# Tuning a minibinder against a rhodanese-like protein

The target is a rhodanese-like domain protein from Methylococcaceae. Its binding site combines a largely hydrophobic N-terminal helix, further helices bearing leucines and charged residues, and neighbouring loops.

Target sequence: MSKWLRAAILALTLPAAPVLGGELIGITPDELETLKVQGVPVVDVRTPEEWRKTGLIEGSKPLTFFDSKGAYDAADWLRRFKAIAPDVARPVVLVCRSGNRTAMVGKMLTQELGYERVYHLEKGLQVWSAEGHKLSPCGNC

Starting binder, 90 residues with three helices: NNEEGLEPEPGFDFDEVLDENMEEFLRDLRRFLRRRGIEPEEHIRRLRRFMRRYFERHRRSIRNEEDFDLYMEFFMDYYMRRFLREVLGL

Structure prediction before any mutation:
Amino acid sequence: MSKWLRAAILALTLPAAPVLGGELIGITPDELETLKVQGVPVVDVRTPEEWRKTGLIEGSKPLTFFDSKGAYDAADWLRRFKAIAPDVARPVVLVCRSGNRTAMVGKMLTQELGYERVYHLEKGLQVWSAEGHKLSPCGNC
Amino acid sequence: NNEEGLEPEPGFDFDEVLDENMEEFLRDLRRFLRRRGIEPEEHIRRLRRFMRRYFERHRRSIRNEEDFDLYMEFFMDYYMRRFLREVLGL
């Protein structure tokens, strides 16, 4: 039996997949706080320079998708992302500055790669900060 | 878009790797379905076309066998999970 048929059979241990695939769901800062308290991983897809300038949501995982020139390497990012969110059936939250980058990344995850529940801060960290939510300094940027 | 249109690593042949892995998988799947009394040929034909389309969409991101395996894992976790649940009545 090939490794891929074994992988397909092992995938049956996951919950039943939705018929229409996953959904990218825009959320507010308050909704993000709730998901974070529930243990849902939060991934910040901004650049290291942006993290250094603003800080990050406490406990979020920094993982740059678009570099400063707007280029990206999807396979490399996905490999690192799977280390954070290995189970396509479990939720994850994406954040960036305005919501635009996470809209693209979230659509890739849900429409092409089978992630079932992807949330993103729809209006980005700009609104997070404007509404009084805090950012923690990046100690290791 | 700004996806790096990266050069494949030396010695990597996308079409050869896809065809070899896909046909090995489909051969095993055909046997698996037949053992369960399920007529496989229409399923295999549709999956072959779908797998080719899926991997073609990601060709520029797949530069070596590690990248190929990553995208095949996503394919197995989502698309094949749905297929097997449907076909096996799970």
């Amino acid at each position: 039996m090939s490794k891929w048929l074994r992988a397909a059979i092992l995938a049956l241990t996951l919950p039943a997949a939705p018929v229409l695939g996953g959904e990218l769901i825009g959320i507010t800062p308050d909704e993000l706080e709730t998901l974070k308290v529930q243990g849902v991983p939060v991934v910040d897809v901004r650049t290291p320079e942006e993290w250094r300038k603003t800080g990050l949501i406490e406990g979020s995982k920094p993982l740059t998708f678009f570099d400063s020139k707007g280029a990206y390497d999807a396979a490399d990012w996905l490999r690192r992302f799977k280390a954070i969110a290995p189970d396509v059936a479990r939720p994850v939250v994406l954040v960036c500055r305005s919501g635009n980058r996470t809209a693209m990344v979230g659509k890739m995850l849900t429409q092409e790669l089978g992630y079932e529940r992807v949330y993103h801060l729809e209006k980005g960290l700009q609104v997070w900060s404007a509404e009084g939510h805090k950012l923690s300094p990046c100690g290791n940027c | 878009n700004n996806e790096e249109g990266l050069e494949p690593e030396p010695g990597f042949d996308f079409d050869e790797v896809l065809d070899e892995n896909m046909e090995e998988f489909l051969r095993d799947l055909r046997r698996f379905l037949r053992r369960r009394g399920i007529e496989p040929e229409e399923h295999i034909r549709r999956l072959r076309r779908f797998m080719r389309r899926y991997f073609e969409r990601h060709r520029r991101s797949i530069r070596n066998e590690e990248d190929f395996d990553l995208y095949m894992e996503f394919f197995m976790d989502y698309y094949m999970r749905r297929f097997l649940r449907e076909v096996l009545g799970l």

All structures here are computed, and every binding verdict comes from a prediction rather than a measurement. Each candidate mutates the template, the best design so far. Residues belong to the binder unless marked as the target's.

## 1. What does R81M/L84V do?

It ranks lower than the template. In helix 3, R81 hydrogen-bonds to the target's P15 backbone and pairs with its E116. Methionine can do neither and touches only target A11. The shorter V84 keeps target L12 but loses A8, so either mutation could contribute.

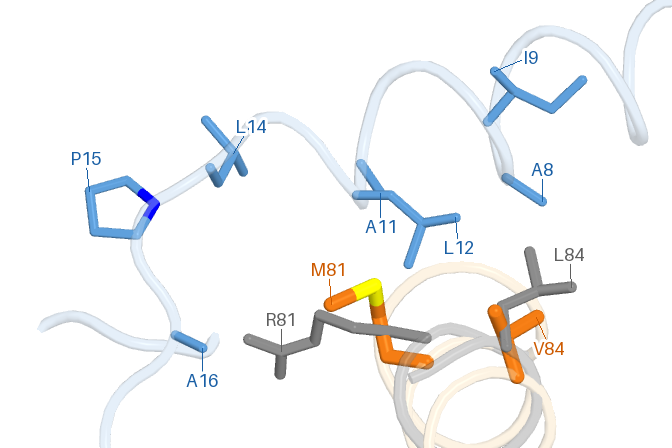
R81M/L84V near target A8, A11, L12 and P15, with old side chains gray, new ones orange and target residues blue. Here and below, any dashes link polar atoms that lie close in one sampled model; some don't hold up in repeat predictions, and the text doesn't count them.

## 2. How does L70Y/M80K fare?

Predicted affinity falls sharply, and the binder cannot be placed reliably. L70 sits against target A75, L78 and R79, and M80 against target A8. Tyrosine may crowd the first patch, while lysine brings charge to a nonpolar one.

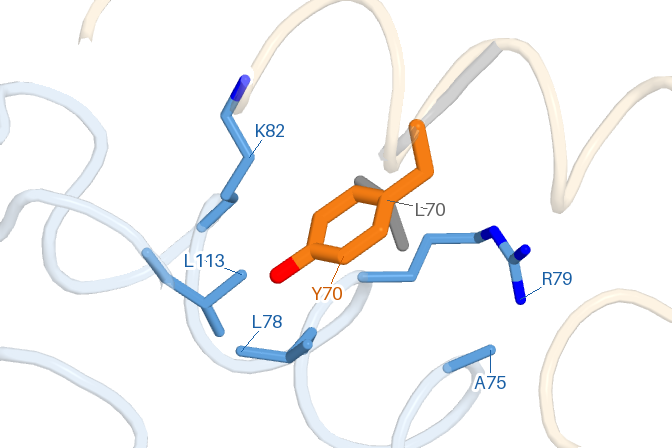
L70Y overlaid on the template's pose, near target A75, L78 and R79.

## 3. What follows from R31P/Y54F?

The pair is predicted to be helpful and becomes the template. Position 31 in helix 1 has no stable target contact, and either ring at 54 in helix 2 only grazes target E112 and L113. H58 gains a hydrogen bond to target E112, but the mutated residues' own contacts do not explain the result.

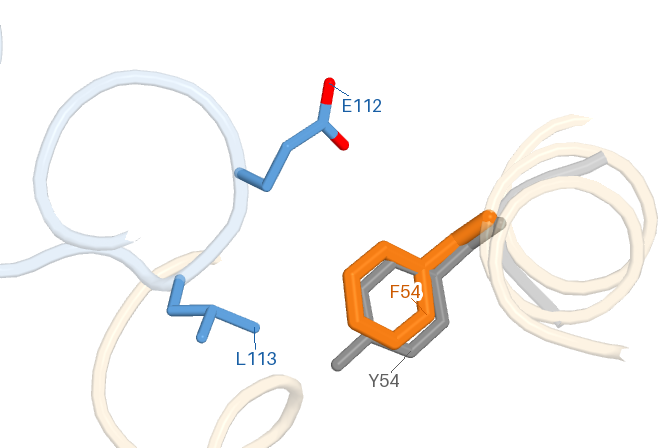
Y54F beside target E112 and L113.

## 4. How does E3V/D28H compare?

It is computed to be unfavorable. V3 still touches target Y72. H28 stays against target M1 and S2 but lacks aspartate's hydrogen bonds to that serine's side chain and backbone. Elsewhere, R57 loses its salt bridge to target E112, another possible cost.

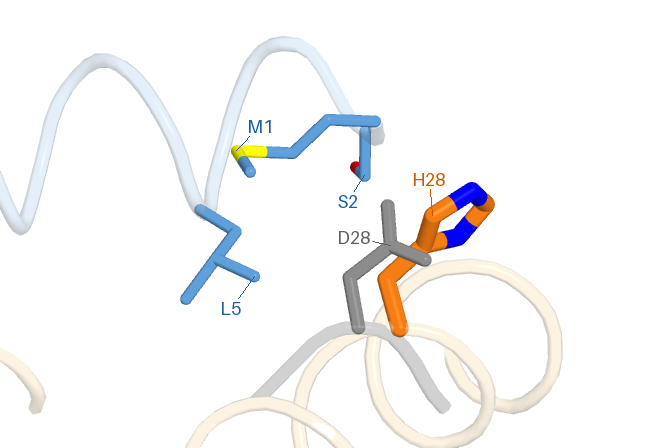
D28H near target M1, S2 and L5.

## 5. What happens with M80H/R81E?

The predicted loss is large, with no dependable binding arrangement. M80 only brushes target A8, whereas R81 engages the target's P15 backbone and E116. Glutamate cannot donate that hydrogen bond and may repel the acidic partner, though histidine could also contribute.

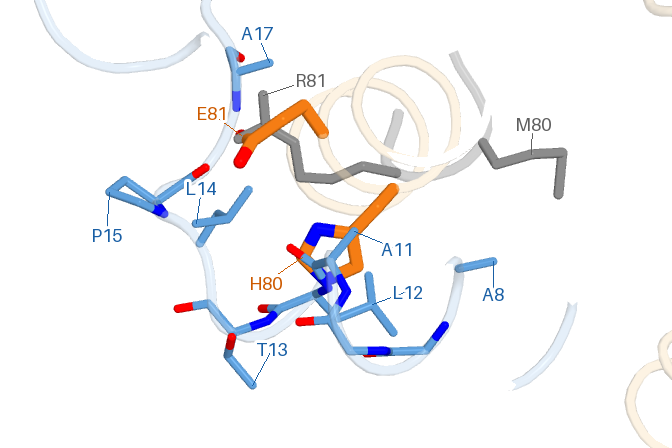
M80H/R81E overlaid on the template's pose, near target A8, A11 and P15.

## 6. Where does P31E/F54Y/D77E/Y79H rank?

It ranks about level, so the template stays. The longer E77 reaches target L14 and V88 and pairs with target K82, while E73 loses its bridge to that lysine. H79 drops tyrosine's hydrogen bond to the target's E112 backbone. Positions 31 and 54 remain peripheral, and the gains and losses may cancel.

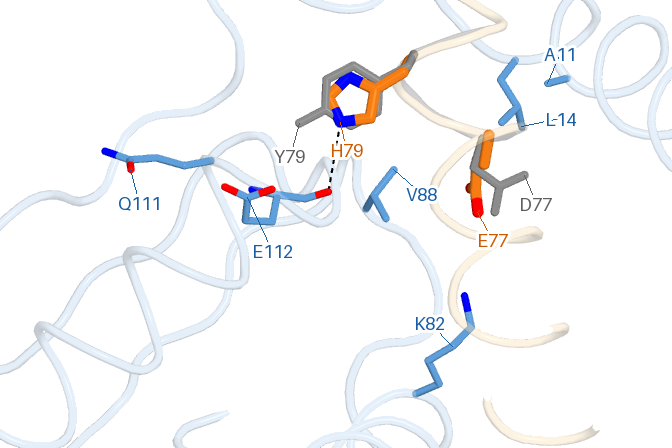
D77E/Y79H near target L14, K82, V88 and E112.

## 7. What does N64S/Y79R change?

Predicted affinity rises, and both mutations carry forward. Where Y79 bonds to the target's E112 backbone, arginine forms a salt bridge with that glutamate and a hydrogen bond to the target's Q111 backbone. Loop position 64 makes no lasting target contact, so the long, positive arginine is the likelier cause.

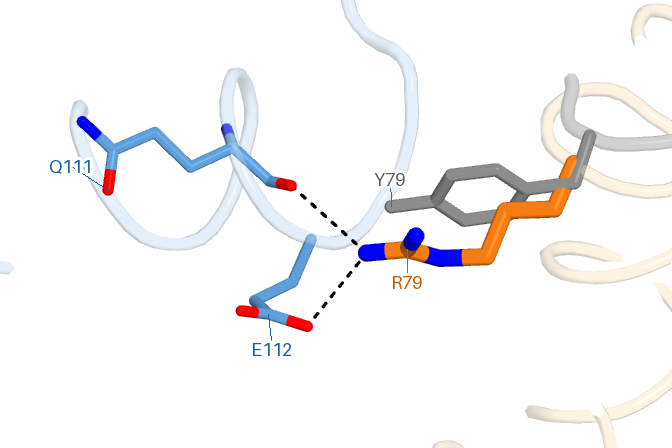
Y79R beside target Q111 and E112.

## 8. How does E66D/D67E/E73Y/F74I fare?

It ranks far lower, and its placement is uncertain. E66 and D67 pair with target R79, E73 pairs with target K82, and F74 nestles against target L113 and Y115. Resizing the first acids, removing the next charge and losing the F74 ring probably spoils helix 3's fit.

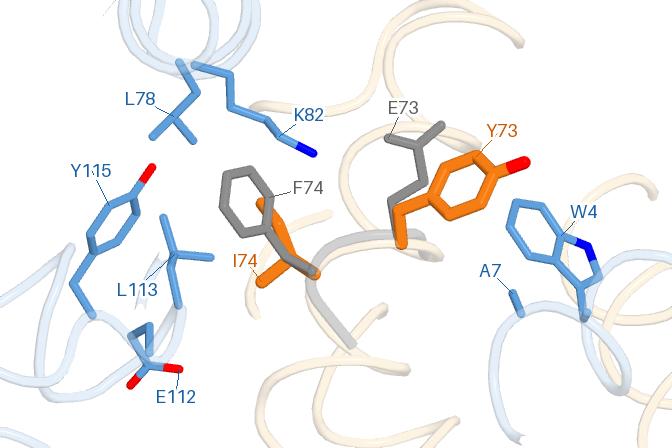
E73Y/F74I overlaid on the template's pose, near target W4, K82 and Y115.

## 9. What comes of F25N/R57N/L70E/R81T?

The set is predicted to be very harmful, yielding no trustworthy complex. F25 covers target W4, L5 and A8, and L70 meets target L78; polar replacements likely suit these surfaces poorly. Removing the arginines also forfeits salt bridges to target E112 and E116.

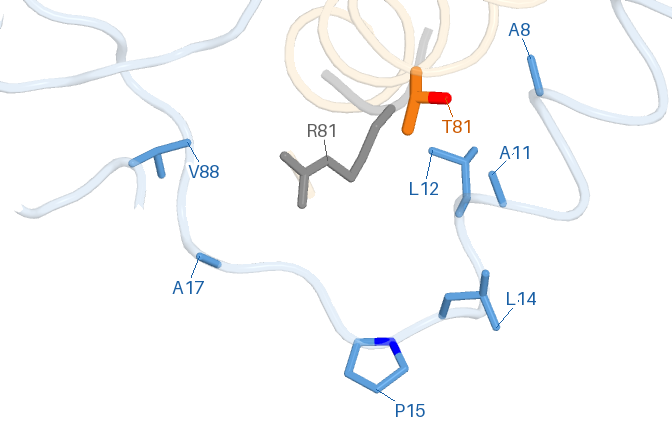
R81T near target A11, L14 and P15.

## 10. What does E4L/F50M/D69N/D77A do?

A predicted gain makes this candidate the template. E4 touches target A71, while leucine also lies against target Y72, with a hydrogen bond between their backbones. N69 keeps target W4 but gives up a salt bridge to target K3. Positions 50 and 77 make little or no contact. R81 gains bonds to the target's A11 and L14 backbone, so the benefit may be shared.

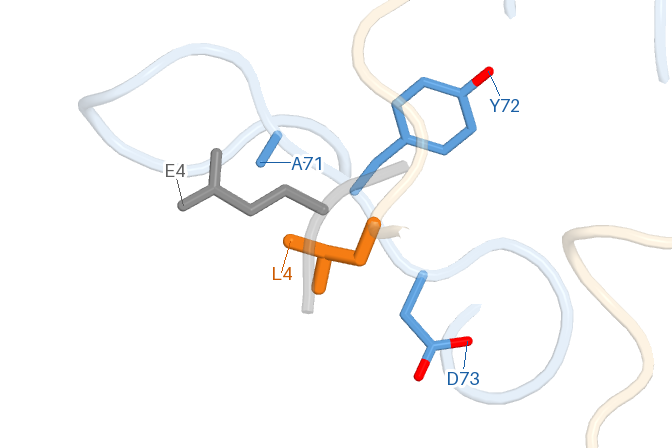
E4L beside target A71, Y72 and D73.

## 11. How does N2G/L4E/Y78F/R79G compare?

It is computed to be strongly unfavorable. G2 and E4 lose their backbone pairing with target Y72, and G79 loses arginine's links to target Q111 and E112. F78 retains contact with target L113 and G114, making the other mutations likelier causes.

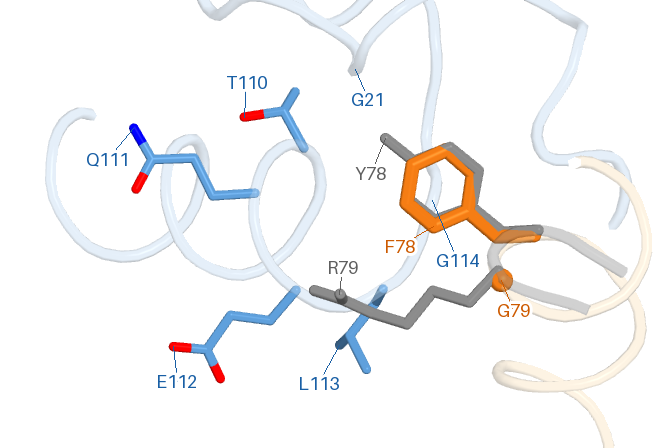
Y78F/R79G near target Q111, E112, L113 and G114.

## 12. What happens with V17L/H58F?

Predicted affinity falls. Position 17 has no steady partner on the target. F58 spreads across target M108, E112 and L113 but loses histidine's hydrogen bond to the glutamate. Broader nonpolar contact may not repay that loss.

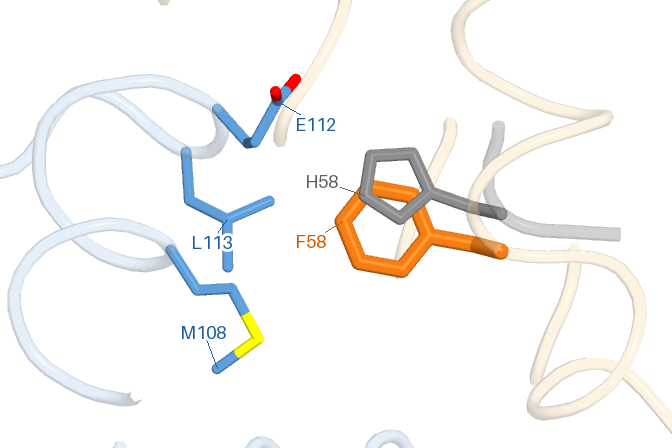
H58F near target M108, E112 and L113.

## 13. Where does F74T/R81F rank?

It ranks much lower. The small T74 keeps target L113 but no longer reaches target K82 or Y115. F81 rests on target A11 and L12, yet cannot donate arginine's hydrogen bonds to the target backbone. Both losses plausibly matter.

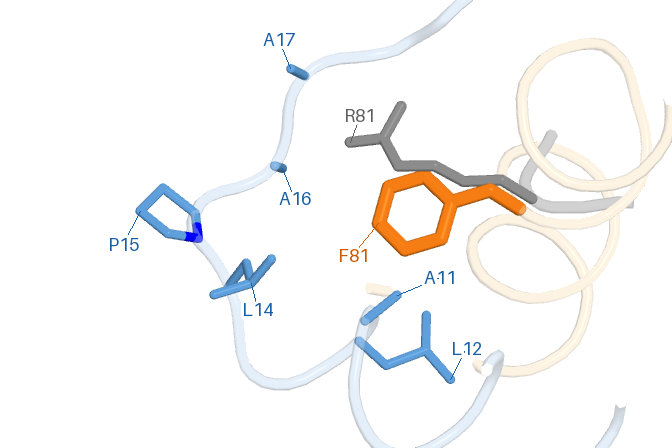
R81F near target A11, L12, L14 and P15.

## 14. What follows from E3K/F32Y/F74K/L84G?

A large predicted loss follows, with the binder's position unresolved. E3 touches target Y72, and F32 target I9. Lysine at 74 would put positive charge beside target K82, while glycine removes the side chain meeting target L12 and may loosen helix 3. No single cause is isolated.

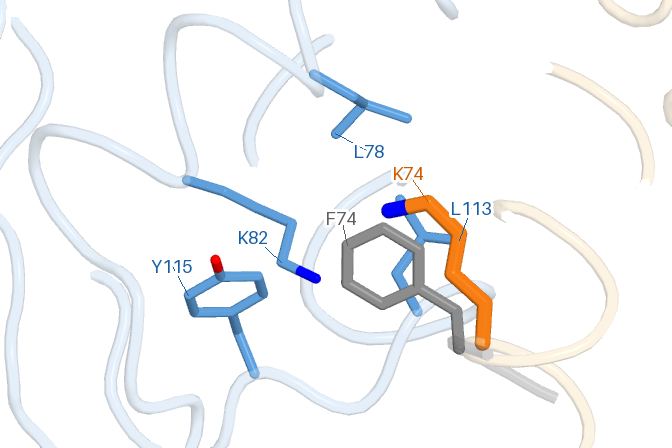
F74K overlaid on the template's pose, near target K82, L113 and Y115.

## 15. What does E3Y/D28V change?

The pair is predicted to be harmless but brings no clear gain, so the template stays. Y3 maintains contact with target Y72. V28 lies against target S2 and L5 without aspartate's hydrogen bonds, suggesting that their loss alone does not explain candidate 4.

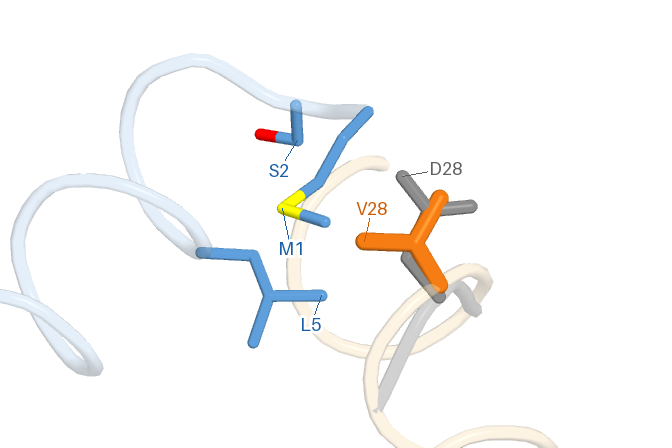
D28V near target M1, S2 and L5.

## 16. How does R57Y/R81Y fare?

This combination is computed to be unfavorable. Y57 still touches target E112 but cannot form a salt bridge. Y81 meets target A11, L12 and V19 without arginine's bonds to the backbone. Aromatic contact seems a poor substitute for these polar links.

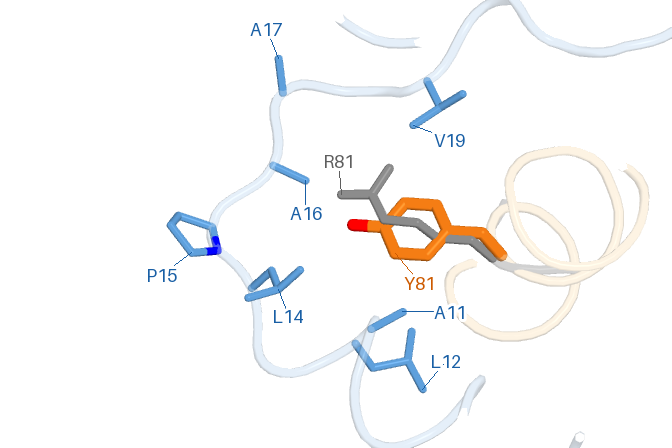
R81Y near target A11, L12 and V19.

## 17. What comes of F25H/L29I/F74W/Y78G?

Predicted affinity falls steeply. H25 bonds to target S2 but loses target W4 and A8, while G78 gives up target L113 and G114. I29 settles against target L5, and W74 keeps phenylalanine's partners, so positions 25 and 78 look more responsible.

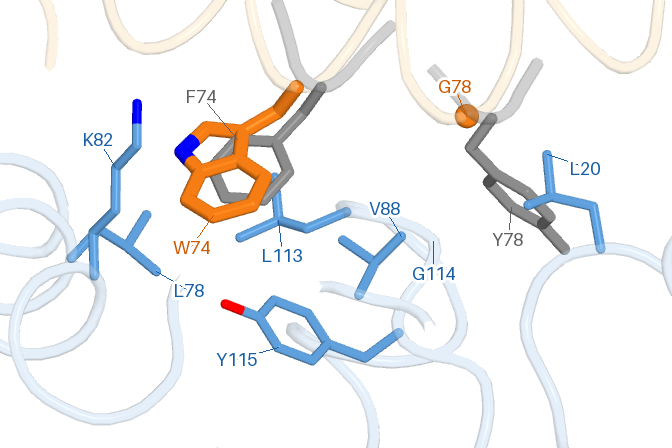
F74W/Y78G near target K82, L113, G114 and Y115.

## The resulting design

Candidate 10 is the best overall and ranks far higher than the start. It carries E4L/R31P/F50M/Y54F/N64S/D69N/D77A/Y79R, and its interface is predicted with confidence.

Final sequence: NNELGLEPEPGFDFDEVLDENMEEFLRDLRPFLRRRGIEPEEHIRRLRRMMRRFFERHRRSIRSEEDFNLYMEFFMAYRMRRFLREVLGL

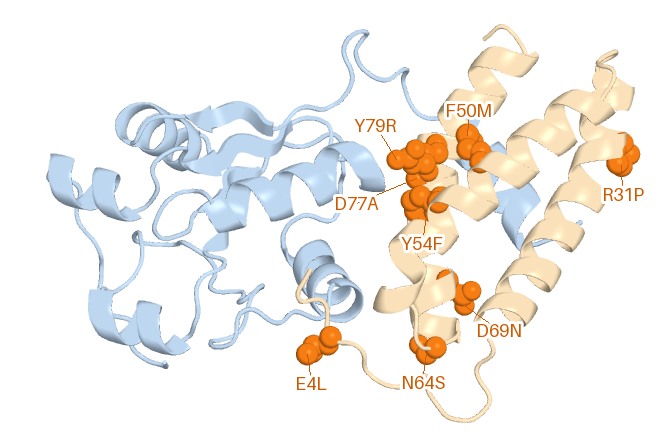
The final complex, with the target pale blue, the binder pale orange and side chains that differ from the start as orange spheres.

## What does this target want?

The predictions favor a hydrophobic face: an aromatic F25 on the target's N-terminal helix, an aliphatic L70 against target A75, and rings at 74 and 78 around target L113. The binder's N2 and L4 add backbone pairing with target Y72.

Around that face, they favor arginine at 81 bonding to the target backbone, R57, H58 and R79 as polar partners for target E112, and acids at 67 and 73 facing target R79 and K82. Positions 3, 28 and 77 appear more tolerant.

Because mutations always come in groups, these preferences are inferences. They argue against replacing R81, putting charged or small polar residues in the hydrophobic face, cutting contact side chains down to glycine, and trading hydrogen bonds or salt bridges for aromatic bulk.